# Case Study: A Helical Minibinder Against FlgN

The target is the flagella synthesis protein FlgN from *Pseudomonas*.

Target sequence: MSQKAKLLAVIESDIAADLEAFGQVLPLLDELHDRLLAHDGLAIEALNRRLDPWLAAIAERDARRGKILGAFGLSMDAASMARLLAAYPASQREALTRQWQRLGEIAHDCRQRNERNGRLLAMHNEILSQLLTGAGQEVTVYGQQGY

Starting binder sequence: SEAFELMREYRRAARAGDEDEMRRVRARLERLAREDPGARELIEYFLAIMDSMRLEDEGREYAGERRSRLL

In silico complex, binder last:
């Protein structure tokens, strides 16, 4: 098997693995939102532990895809991926293109949920920061002299 | 309260990047959560938020662009 064929096989396998990974991540991000609203610390911790290996593997495959694109003289962008997919045998191109398009859709959905969760997390961290500062001094917000 | 003092200690250690102190204070918080039902939920929630904020910082700092697939 040629080096080109080996690299193309990795891209195909990684797309399939990413479809599975993002499919697992999406519902976990929805549950994380609910647990943040409920202030359920143990559930938040458990969800973060469940998310971590999926997210780490996604990041690893993203970096690997960039290296493979570079080996073909291409960049990490949509036009380069379209050119890479065109290098597959004609019998596979349509299916792989659909998989790649679906991957983009579910990754976008996960990004939207992650951004929503990030805004909620920042708000909760600020509330905790104020609680701990106020409780330690037992003064009103107007009377606060420290940070 | 003892819980609030430990939480403030934990936040100070986190700001300083003092991993050993963070681990030591976390152990004290976790023990207090096991021993004091009145403080348990707050301690669990505090640690979850701190862990989550740290994960955000590490991802942002390490990759620069690491979050591109989710983000």
């Amino acid at each position: 098997m040629s080096q080109k064929a080996k690299l193309l096989a990795v891209i195909e396998s990684d797309i399939a693995a990413d479809l599975e990974a993002f499919g697992q991540v999406l519902p976990l991000l929805d549950e994380l939102h609910d647990r943040l609203l409920a202030h359920d610390g143990l559930a938040i911790e458990a969800l973060n532990r469940r998310l971590d290996p999926w997210l780490a593997a996604i990041a690893e495959r993203d970096a690997r895809r960039g290296k493979i694109l570079g080996a073909f003289g291409l960049s990490m962008d949509a036009a380069s991926m379209a050119r890479l997919l065109a290098a597959y045998p004609a019998s596979q191109r349509e299916a792989l293109t659909r998989q790649w398009q679906r991957l983009g859709e579910i990754a976008h959905d996960c990004r939207q949920r992650n951004e929503r969760n990030g805004r909620l997390l920042a708000m909760h961290n600020e509330i905790l920061s104020q609680l701990l500062t106020g409780a330690g001094q037992e003064v009103t917000v107007y009377g606060q002299q420290g940070y | 309260s003892e819980a609030f003092e430990l939480m403030r200690e934990y936040r100070r250690a986190a700001r300083a990047g003092d991993e050993d102190e963070m681990r030591r204070v976390r152990a004290r918080l976790e023990r207090l959560a096991r021993e004091d039902p009145g403080a348990r939920e707050l301690i669990e929630y505090f640690l979850a938020i701190m862990d989550s904020m740290r994960l955000e910082d590490e991802g942002r700092e390490y990759a620069g662009e690491r979050r591109s697939r989710l983000l």

Every structure and every outcome below is a structure prediction model's view of the interface, not a laboratory measurement.

## M50F + D51Y

What M50F + D51Y did, basically, was reduce predicted binding, and by a wide margin. Both positions lie on the binder's third helix. Met50 had only grazed the target's Asn125, and Phe50 found no lasting contact at all. Asp51 had rested against the target's Glu45, an uncomfortable pairing of two negative charges; Tyr51 moved to Asn48 instead. The binder also shifted on the target. Relieving the like-charge pairing did not rescue the design, perhaps because the new phenylalanine brought hydrophobic bulk without a partner. The starting sequence remained the working design.

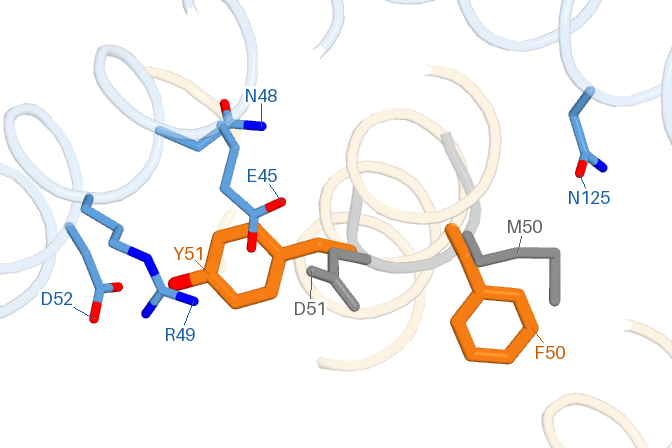
Close-up of M50F + D51Y, with the old side chains in gray, the new ones in orange and target residues including Glu45, Asn48 and Asn125 in blue. These views use one predicted model apiece and draw its polar contacts as dashes; the description keeps to bonds found in a majority of the models.

## F4L + R11Y

A quick look at F4L + R11Y: the pair seemed to hurt predicted binding. Both residues sit on the binder's first helix. Phe4 had lain against the target's Leu131, Leu132 and Ala135, whereas Leu4 made only a marginal contact with Leu132. Arg11 had hydrogen-bonded to Asn125 and packed on Ser129; Tyr11 hydrogen-bonded to Ser129 and packed on Ser129, Leu132 and Thr133. The binder shifted, and its Tyr45 no longer packed on the target's Ile44. A weaker hydrophobic anchor at position 4 may have contributed, but the two mutations were not separated here. The working design was unchanged.

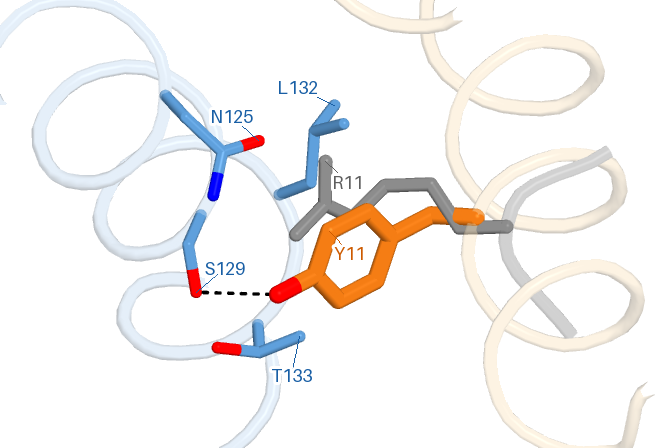
Close-up of R11Y, with target residues Asn125, Ser129, Leu132 and Thr133.

## L71S

When L71S was introduced into the working design, predicted binding to the target was greatly weakened. Leu71 is the binder's last residue, in a loop after the third helix. Its backbone had hydrogen-bonded to the target's Arg111, and its side chain had packed there too. Serine is smaller and polar, so a loss of hydrophobic contact is a plausible cause. The model could not place Ser71 reliably, however, so its new contacts cannot be read. Leu71 was kept.

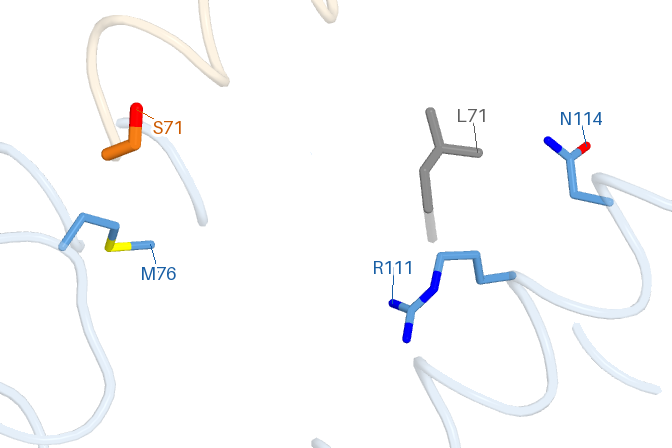
Close-up of L71S, laid onto the earlier design's pose, with target residues Met76, Arg111 and Asn114.

## E56D

E56D seemed to leave predicted affinity intact. Glu56, on the third helix, had only brushed the target's Gly118 and Leu121, and the shorter Asp56 held no lasting contact. The binder shifted, and two contacts near its end disappeared: Arg66 on Ala59 and Leu71 on Arg111. Since the original side chain contributed little contact, shortening it probably cost little. The mutation was not carried forward.

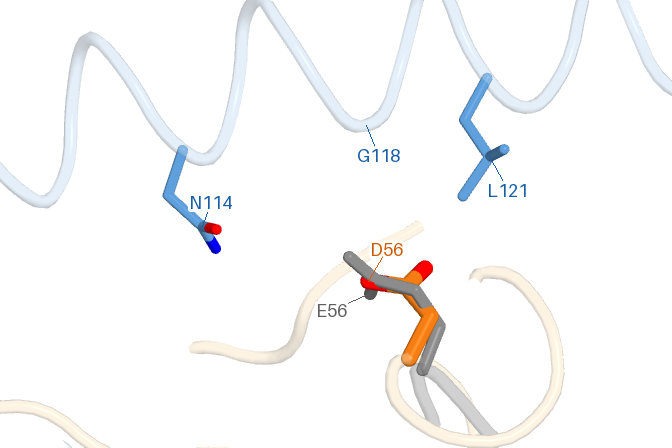
Close-up of E56D, with target residues Asn114, Gly118 and Leu121.

## M53H

Under M53H, predicted binding to the target was much worse. Met53, on the third helix, had packed on the target's Leu121 and Asn125; His53 kept Leu121 but lost Asn125. The binder shifted, bringing Tyr62 against Ala59 and Arg66 against Asp62, while Leu71 came away from Arg111. The missing contact with Asn125 may be part of the reason, although it seems small beside the size of the drop. Met53 stayed in the working design.

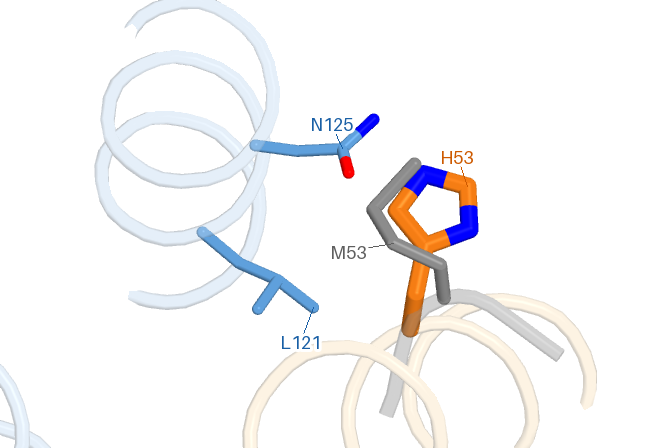
Close-up of M53H, with target residues Leu121 and Asn125.

## Y45H + M53E

Carrying Y45H + M53E, the complex with the target was predicted to be far less stable than the working design. Tyr45, on the third helix, had packed on the target's His39, Ile44, His124 and Leu128 and hydrogen-bonded to His124. His45 retained only His39. Glu53 exchanged methionine's packing on Leu121 and Asn125 for a hydrogen bond to Asn125. The binder shifted, and Arg26 lost its salt bridge with the target's Glu45. Histidine's smaller ring probably covers less of this pocket, but the pair cannot be divided into separate effects. Neither mutation was kept.

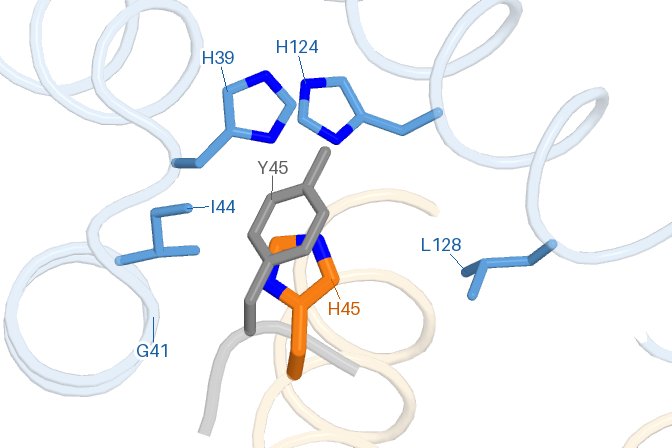
Close-up of Y45H, with target residues His39, Gly41, Ile44, His124 and Leu128.

## F4L + S52Q

What F4L + S52Q did, basically, was reduce predicted binding, again by a large amount. On the first helix, Leu4 kept Leu131 and Leu132 but lost Ala135. On the third, Gln52 preserved both of Ser52's interactions: the hydrogen bond to the target's Asn48 and the packing on Leu121. Farther along that helix, Arg66 lost Ala59 and Arg69 lost its packing on Asp62. These modest changes do not explain so large a fall. The working design stood.

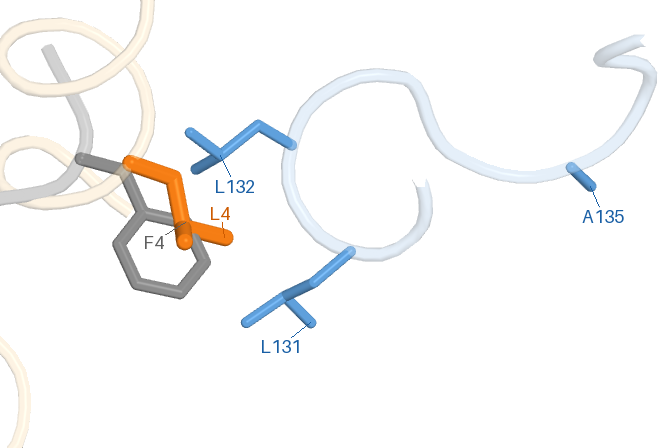
Close-up of F4L in the design that also carried S52Q, with target residues Leu131, Leu132 and Ala135.

## Y45R + R69G

A quick look at Y45R + R69G: the pair seemed to hurt predicted binding severely. Both positions are on the third helix. Tyr45 had occupied the site lined by the target's His39, Ile44, His124 and Leu128, while Arg69 had formed a salt bridge with Asp62. Glycine has no side chain to form such a bridge, and arginine brings charge in place of an aromatic ring; either change could plausibly do harm. The model could not settle either new residue, so the contacts do not show which mattered more. Both originals were retained.

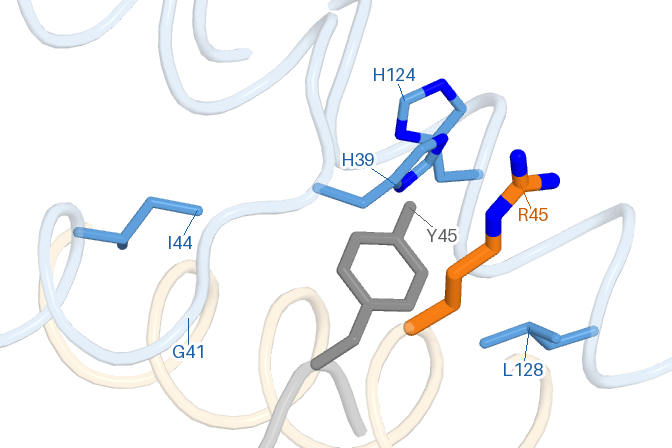
Close-up of Y45R, with target residues His39, Gly41, Ile44, His124 and Leu128.

## S52A + E56Y

When S52A + E56Y was introduced into the working design, predicted binding to the target was improved. Both residues lie on the third helix. Ala52 lost serine's hydrogen bond to Asn48 but still packed on Leu121. Tyr56 replaced a glancing contact with packing on the target's Asn114, Gly118 and Leu121, and its backbone hydrogen-bonded to Asn114. The binder shifted: the backbone of Ala48 now hydrogen-bonded to Asn48, while Arg26 lost its salt bridge with Glu45 and Tyr45 came away from His39 and Ile44. Tyrosine's broader surface may have helped, but the two mutations arrived together and share the credit. Both were carried forward, giving a new working design.

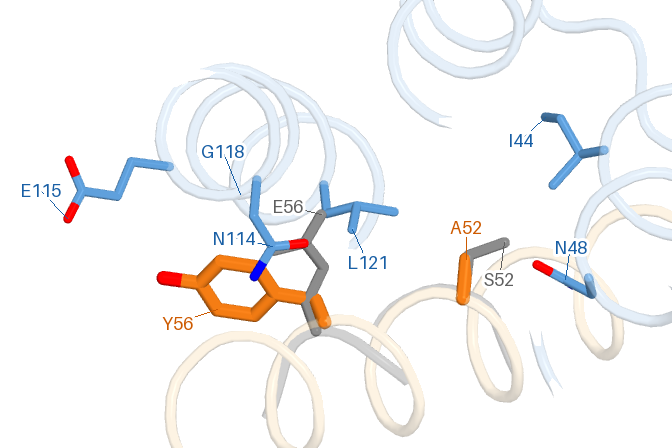
Close-up of S52A + E56Y, the old binder laid onto the new pose, with target residues including Asn48, Asn114, Gly118 and Leu121.

## Y45E

Y45E seemed to diminish predicted affinity. In the working design, Tyr45 packed on the target's His124 and Leu128 and hydrogen-bonded to His124. Glu45 turned to His39, packing and hydrogen-bonding there, and gave up both earlier partners. The binder's Arg54 also lost a salt bridge with the target's Asp52. A charged side chain is a poor substitute for an aromatic ring beside Leu128, which may account for the decline. Tyr45 was kept.

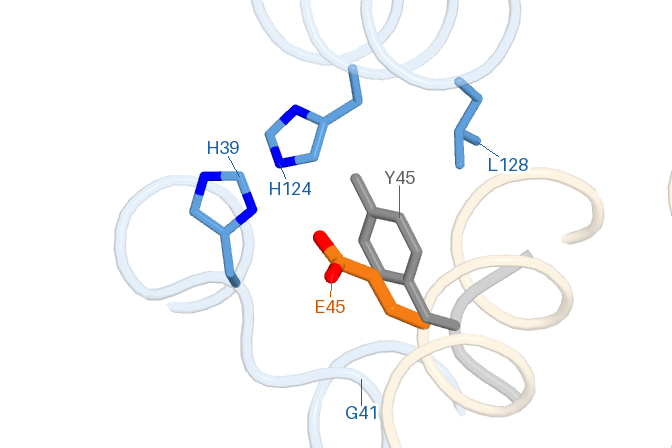
Close-up of Y45E, with target residues His39, Gly41, His124 and Leu128.

## R67Q

Under R67Q, predicted binding to the target was essentially unaffected. Arg67, on the third helix, had packed on the target's Leu103 and Ala107 while sitting close to Arg65, another positive charge. Gln67 packed only on Ala107. Removing the like-charge pairing may have offset the lost packing. The working design kept its arginine.

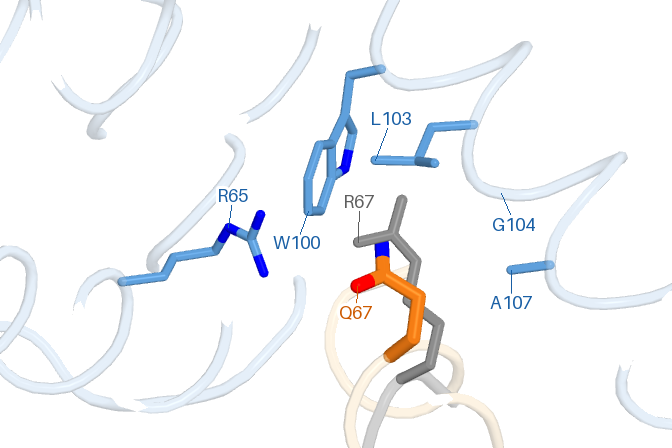
Close-up of R67Q, with target residues Arg65, Trp100, Leu103, Gly104 and Ala107.

## M53E

Carrying M53E, the complex with the target was predicted to be about as stable as the working design. Met53 had packed on Leu121 and Asn125; Glu53 hydrogen-bonded to Asn125 instead. On the first helix, Arg11 switched its hydrogen bond from Asn125 to Ser129. A polar interaction with Asn125 may have compensated for the lost hydrophobic contact. Met53 was retained.

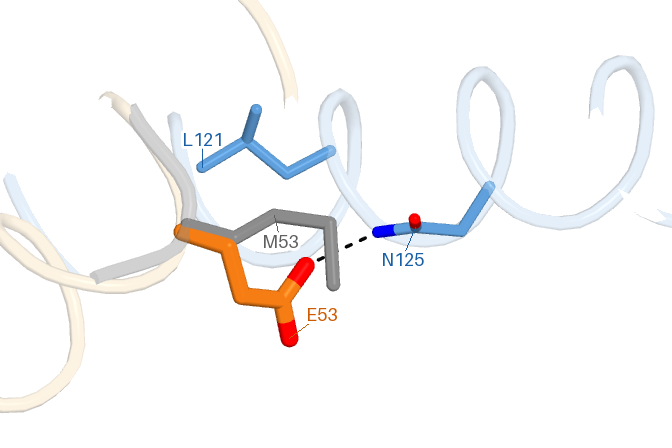
Close-up of M53E, with target residues Leu121 and Asn125.

## A63I

What A63I did, basically, was boost predicted binding. Ala63, on the third helix, had packed only on the target's Phe22. Ile63 kept that contact and added Leu55, Cys110 and Arg111, while the binder's Tyr45 regained His39. The larger nonpolar side chain probably filled space that alanine had left open. This was a single mutation, so the predicted gain belongs to it. A63I joined S52A and E56Y in the working design.

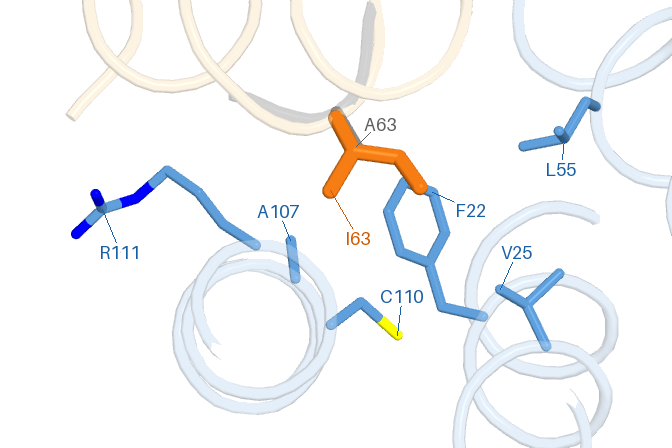
Close-up of A63I, with target residues including Phe22, Leu55, Cys110 and Arg111.

## F4L

A quick look at F4L by itself: the mutation seemed neutral for predicted binding. Leu4 packed on the target's Leu131 and Leu132, losing only Ala135. Nearby, Arg11 gained a hydrogen bond to Ser129 and packing on Leu132, but no longer packed on Ser129. Leucine is still hydrophobic, which probably suffices beside these leucines. Phe4 nevertheless stayed in the working design.

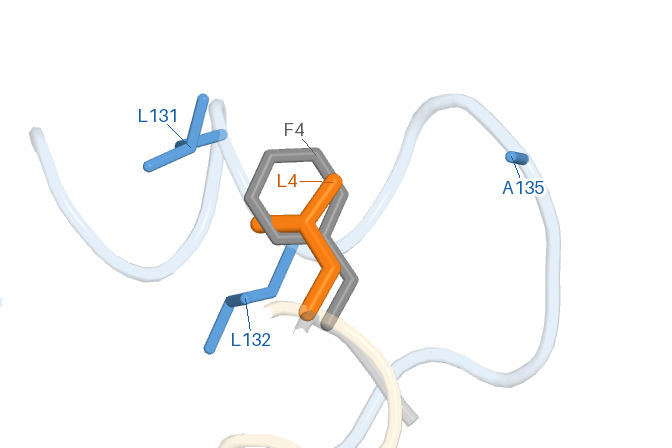
Close-up of F4L as a single mutation, with target residues Leu131, Leu132 and Ala135.

## F4L + E58I

When F4L + E58I was introduced into the working design, predicted binding to the target was left essentially unchanged. Leu4 again kept Leu131 and Leu132 without Ala135. Glu58, on the third helix, had sat near the target's Asp52, negative beside negative; Ile58 packed on Leu55 instead. But Ile63 lost its own contact with Leu55, and Tyr45 lost His39. The new hydrophobic contact may simply have been offset by those losses. Neither mutation was adopted.

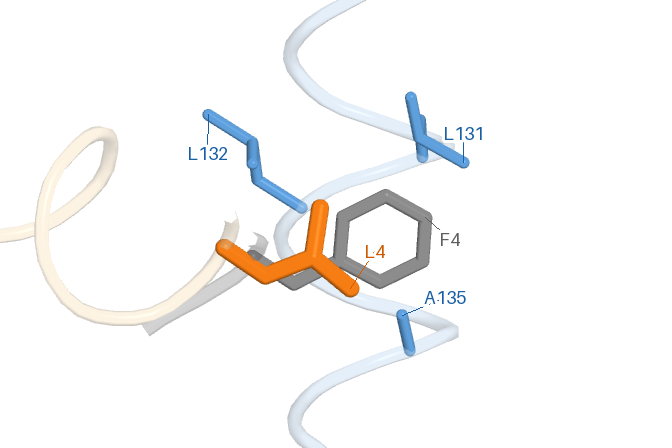
Close-up of F4L in the design that also carried E58I, with target residues Leu131, Leu132 and Ala135.

## D51S + R66K

D51S + R66K seemed to diminish predicted affinity. Both positions are on the third helix. Ser51 escaped the like-charge pairing with the target's Glu45 and packed on Asn48, and Arg26 regained its salt bridge with Glu45. Arg66 had both packed on Asp62 and formed a salt bridge with it; Lys66 only packed. Tyr62 also lost contact with Asp62. The weakened grip on that acid may have outweighed the gains, though the pair leaves this unproven. The working design was unchanged.

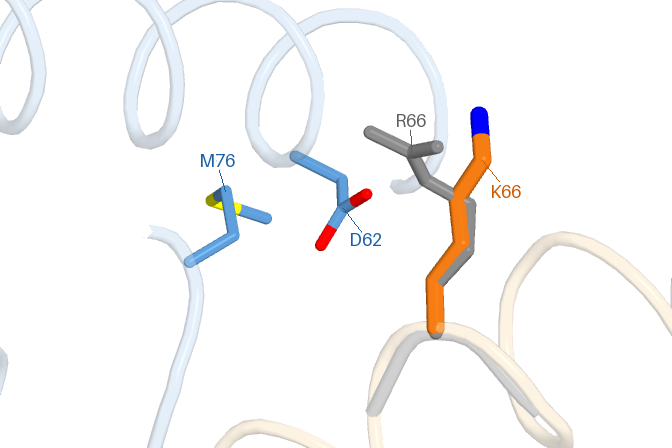
Close-up of R66K, with target residues Asp62 and Met76.

## A48V + I49S

Under A48V + I49S, predicted binding to the target was far worse. These neighbors sit on the third helix. Val48 still packed on Gly41 and Ile44 but lost Glu45 and the backbone hydrogen bond to Asn48. Ile49 had packed on Leu121, His124 and Leu128; Ser49 barely met the two leucines. Replacing a nonpolar side chain with a small polar one there is a likely contributor, though the valine cannot be excluded. Ala48 and Ile49 were kept.

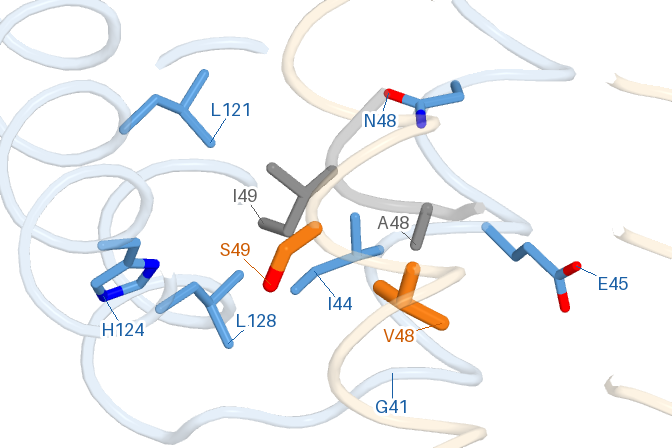
Close-up of A48V + I49S, with target residues including Gly41, Ile44, Asn48, Leu121 and Leu128.

## Y62L

Carrying Y62L, the complex with the target was predicted to be less stable than the working design. Tyr62, on the third helix, had packed on Ala59 and Asp62. Leu62 kept Ala59 and added Leu55 and Ile58, but abandoned Asp62. Around it, Ile63 lost Leu55, and Arg66 lost both its packing and its salt bridge with Asp62. The added hydrophobic contact apparently did not repay these losses. Tyr62 stayed.

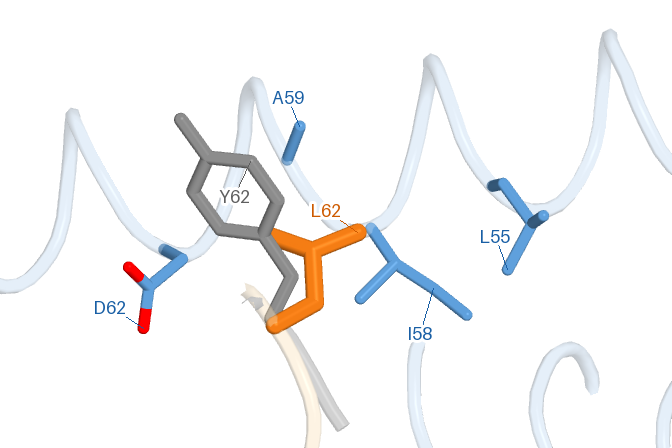
Close-up of Y62L, with target residues Leu55, Ile58, Ala59 and Asp62.

## L70W

What L70W did, basically, was reduce predicted binding. Leu70, near the end of the third helix, had packed on the target's Met76, Asp77 and Trp100. Trp70 kept all three and added Arg65 and Met81. Meanwhile Ile63 lost Arg111, and Arg66 lost its packing and salt bridge with Asp62, although Arg67 gained a salt bridge there. The bulkier ring may have disturbed its neighbors more than its own contacts helped. Leu70 was retained.

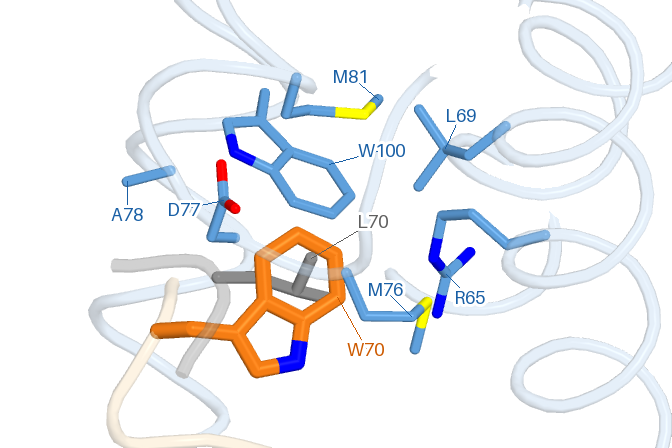
Close-up of L70W, with target residues including Arg65, Met76, Asp77, Met81 and Trp100.

## The Best Design

The best design carried S52A, E56Y and A63I, and its predicted binding was far better than that of the starting sequence.

Final binder sequence: SEAFELMREYRRAARAGDEDEMRRVRARLERLAREDPGARELIEYFLAIMDAMRLYDEGREYIGERRSRLL

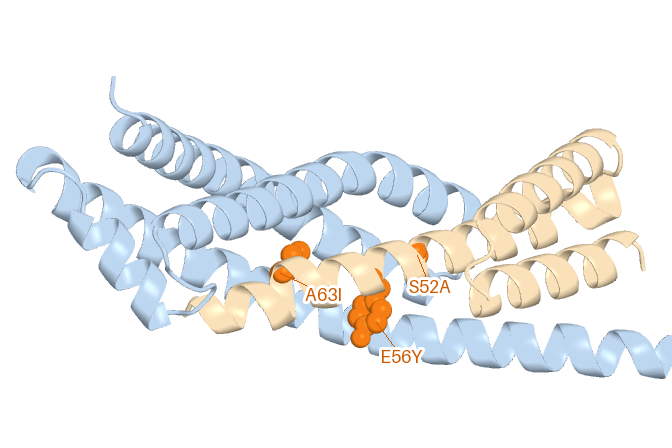
The whole final complex, with the target in pale blue, the binder in pale orange and the side chains that differ from the start shown as orange spheres.

## What This Target Wants from a Binder

The predictions favor a third helix that presents mostly nonpolar and aromatic side chains to FlgN, with positive charge near its acids. Position 45 favors tyrosine, beside the target's His39, His124 and Leu128: glutamate alone was worse, and histidine and arginine fared badly in pairs. Position 49 probably needs a nonpolar residue such as isoleucine, though serine was tried only alongside A48V. Position 63 rewards nonpolar bulk among Phe22, Leu55, Cys110 and Arg111. Tyrosine at 56 with alanine at 52 is favored as a pair.

Toward the helix's end, Tyr62 and Leu70 were each better than the single replacement tried. Arg66 suits the target's Asp62, but the case for arginine over lysine rests on a paired test. Leu71 also appears worth keeping, although its contact with Arg111 cannot be the whole story, since E56D lost that packing without a predicted penalty.

Other positions are more forgiving. Leucine can replace Phe4, and glutamine can replace Arg67. Position 53 accepted glutamate in the improved background, whereas histidine did poorly in the original one.

The predictions advise against putting charge in place of Tyr45, and against judging a mutation by its own contacts alone. Y62L and L70W both gained partners, yet both disturbed their neighbors and were predicted to bind less well.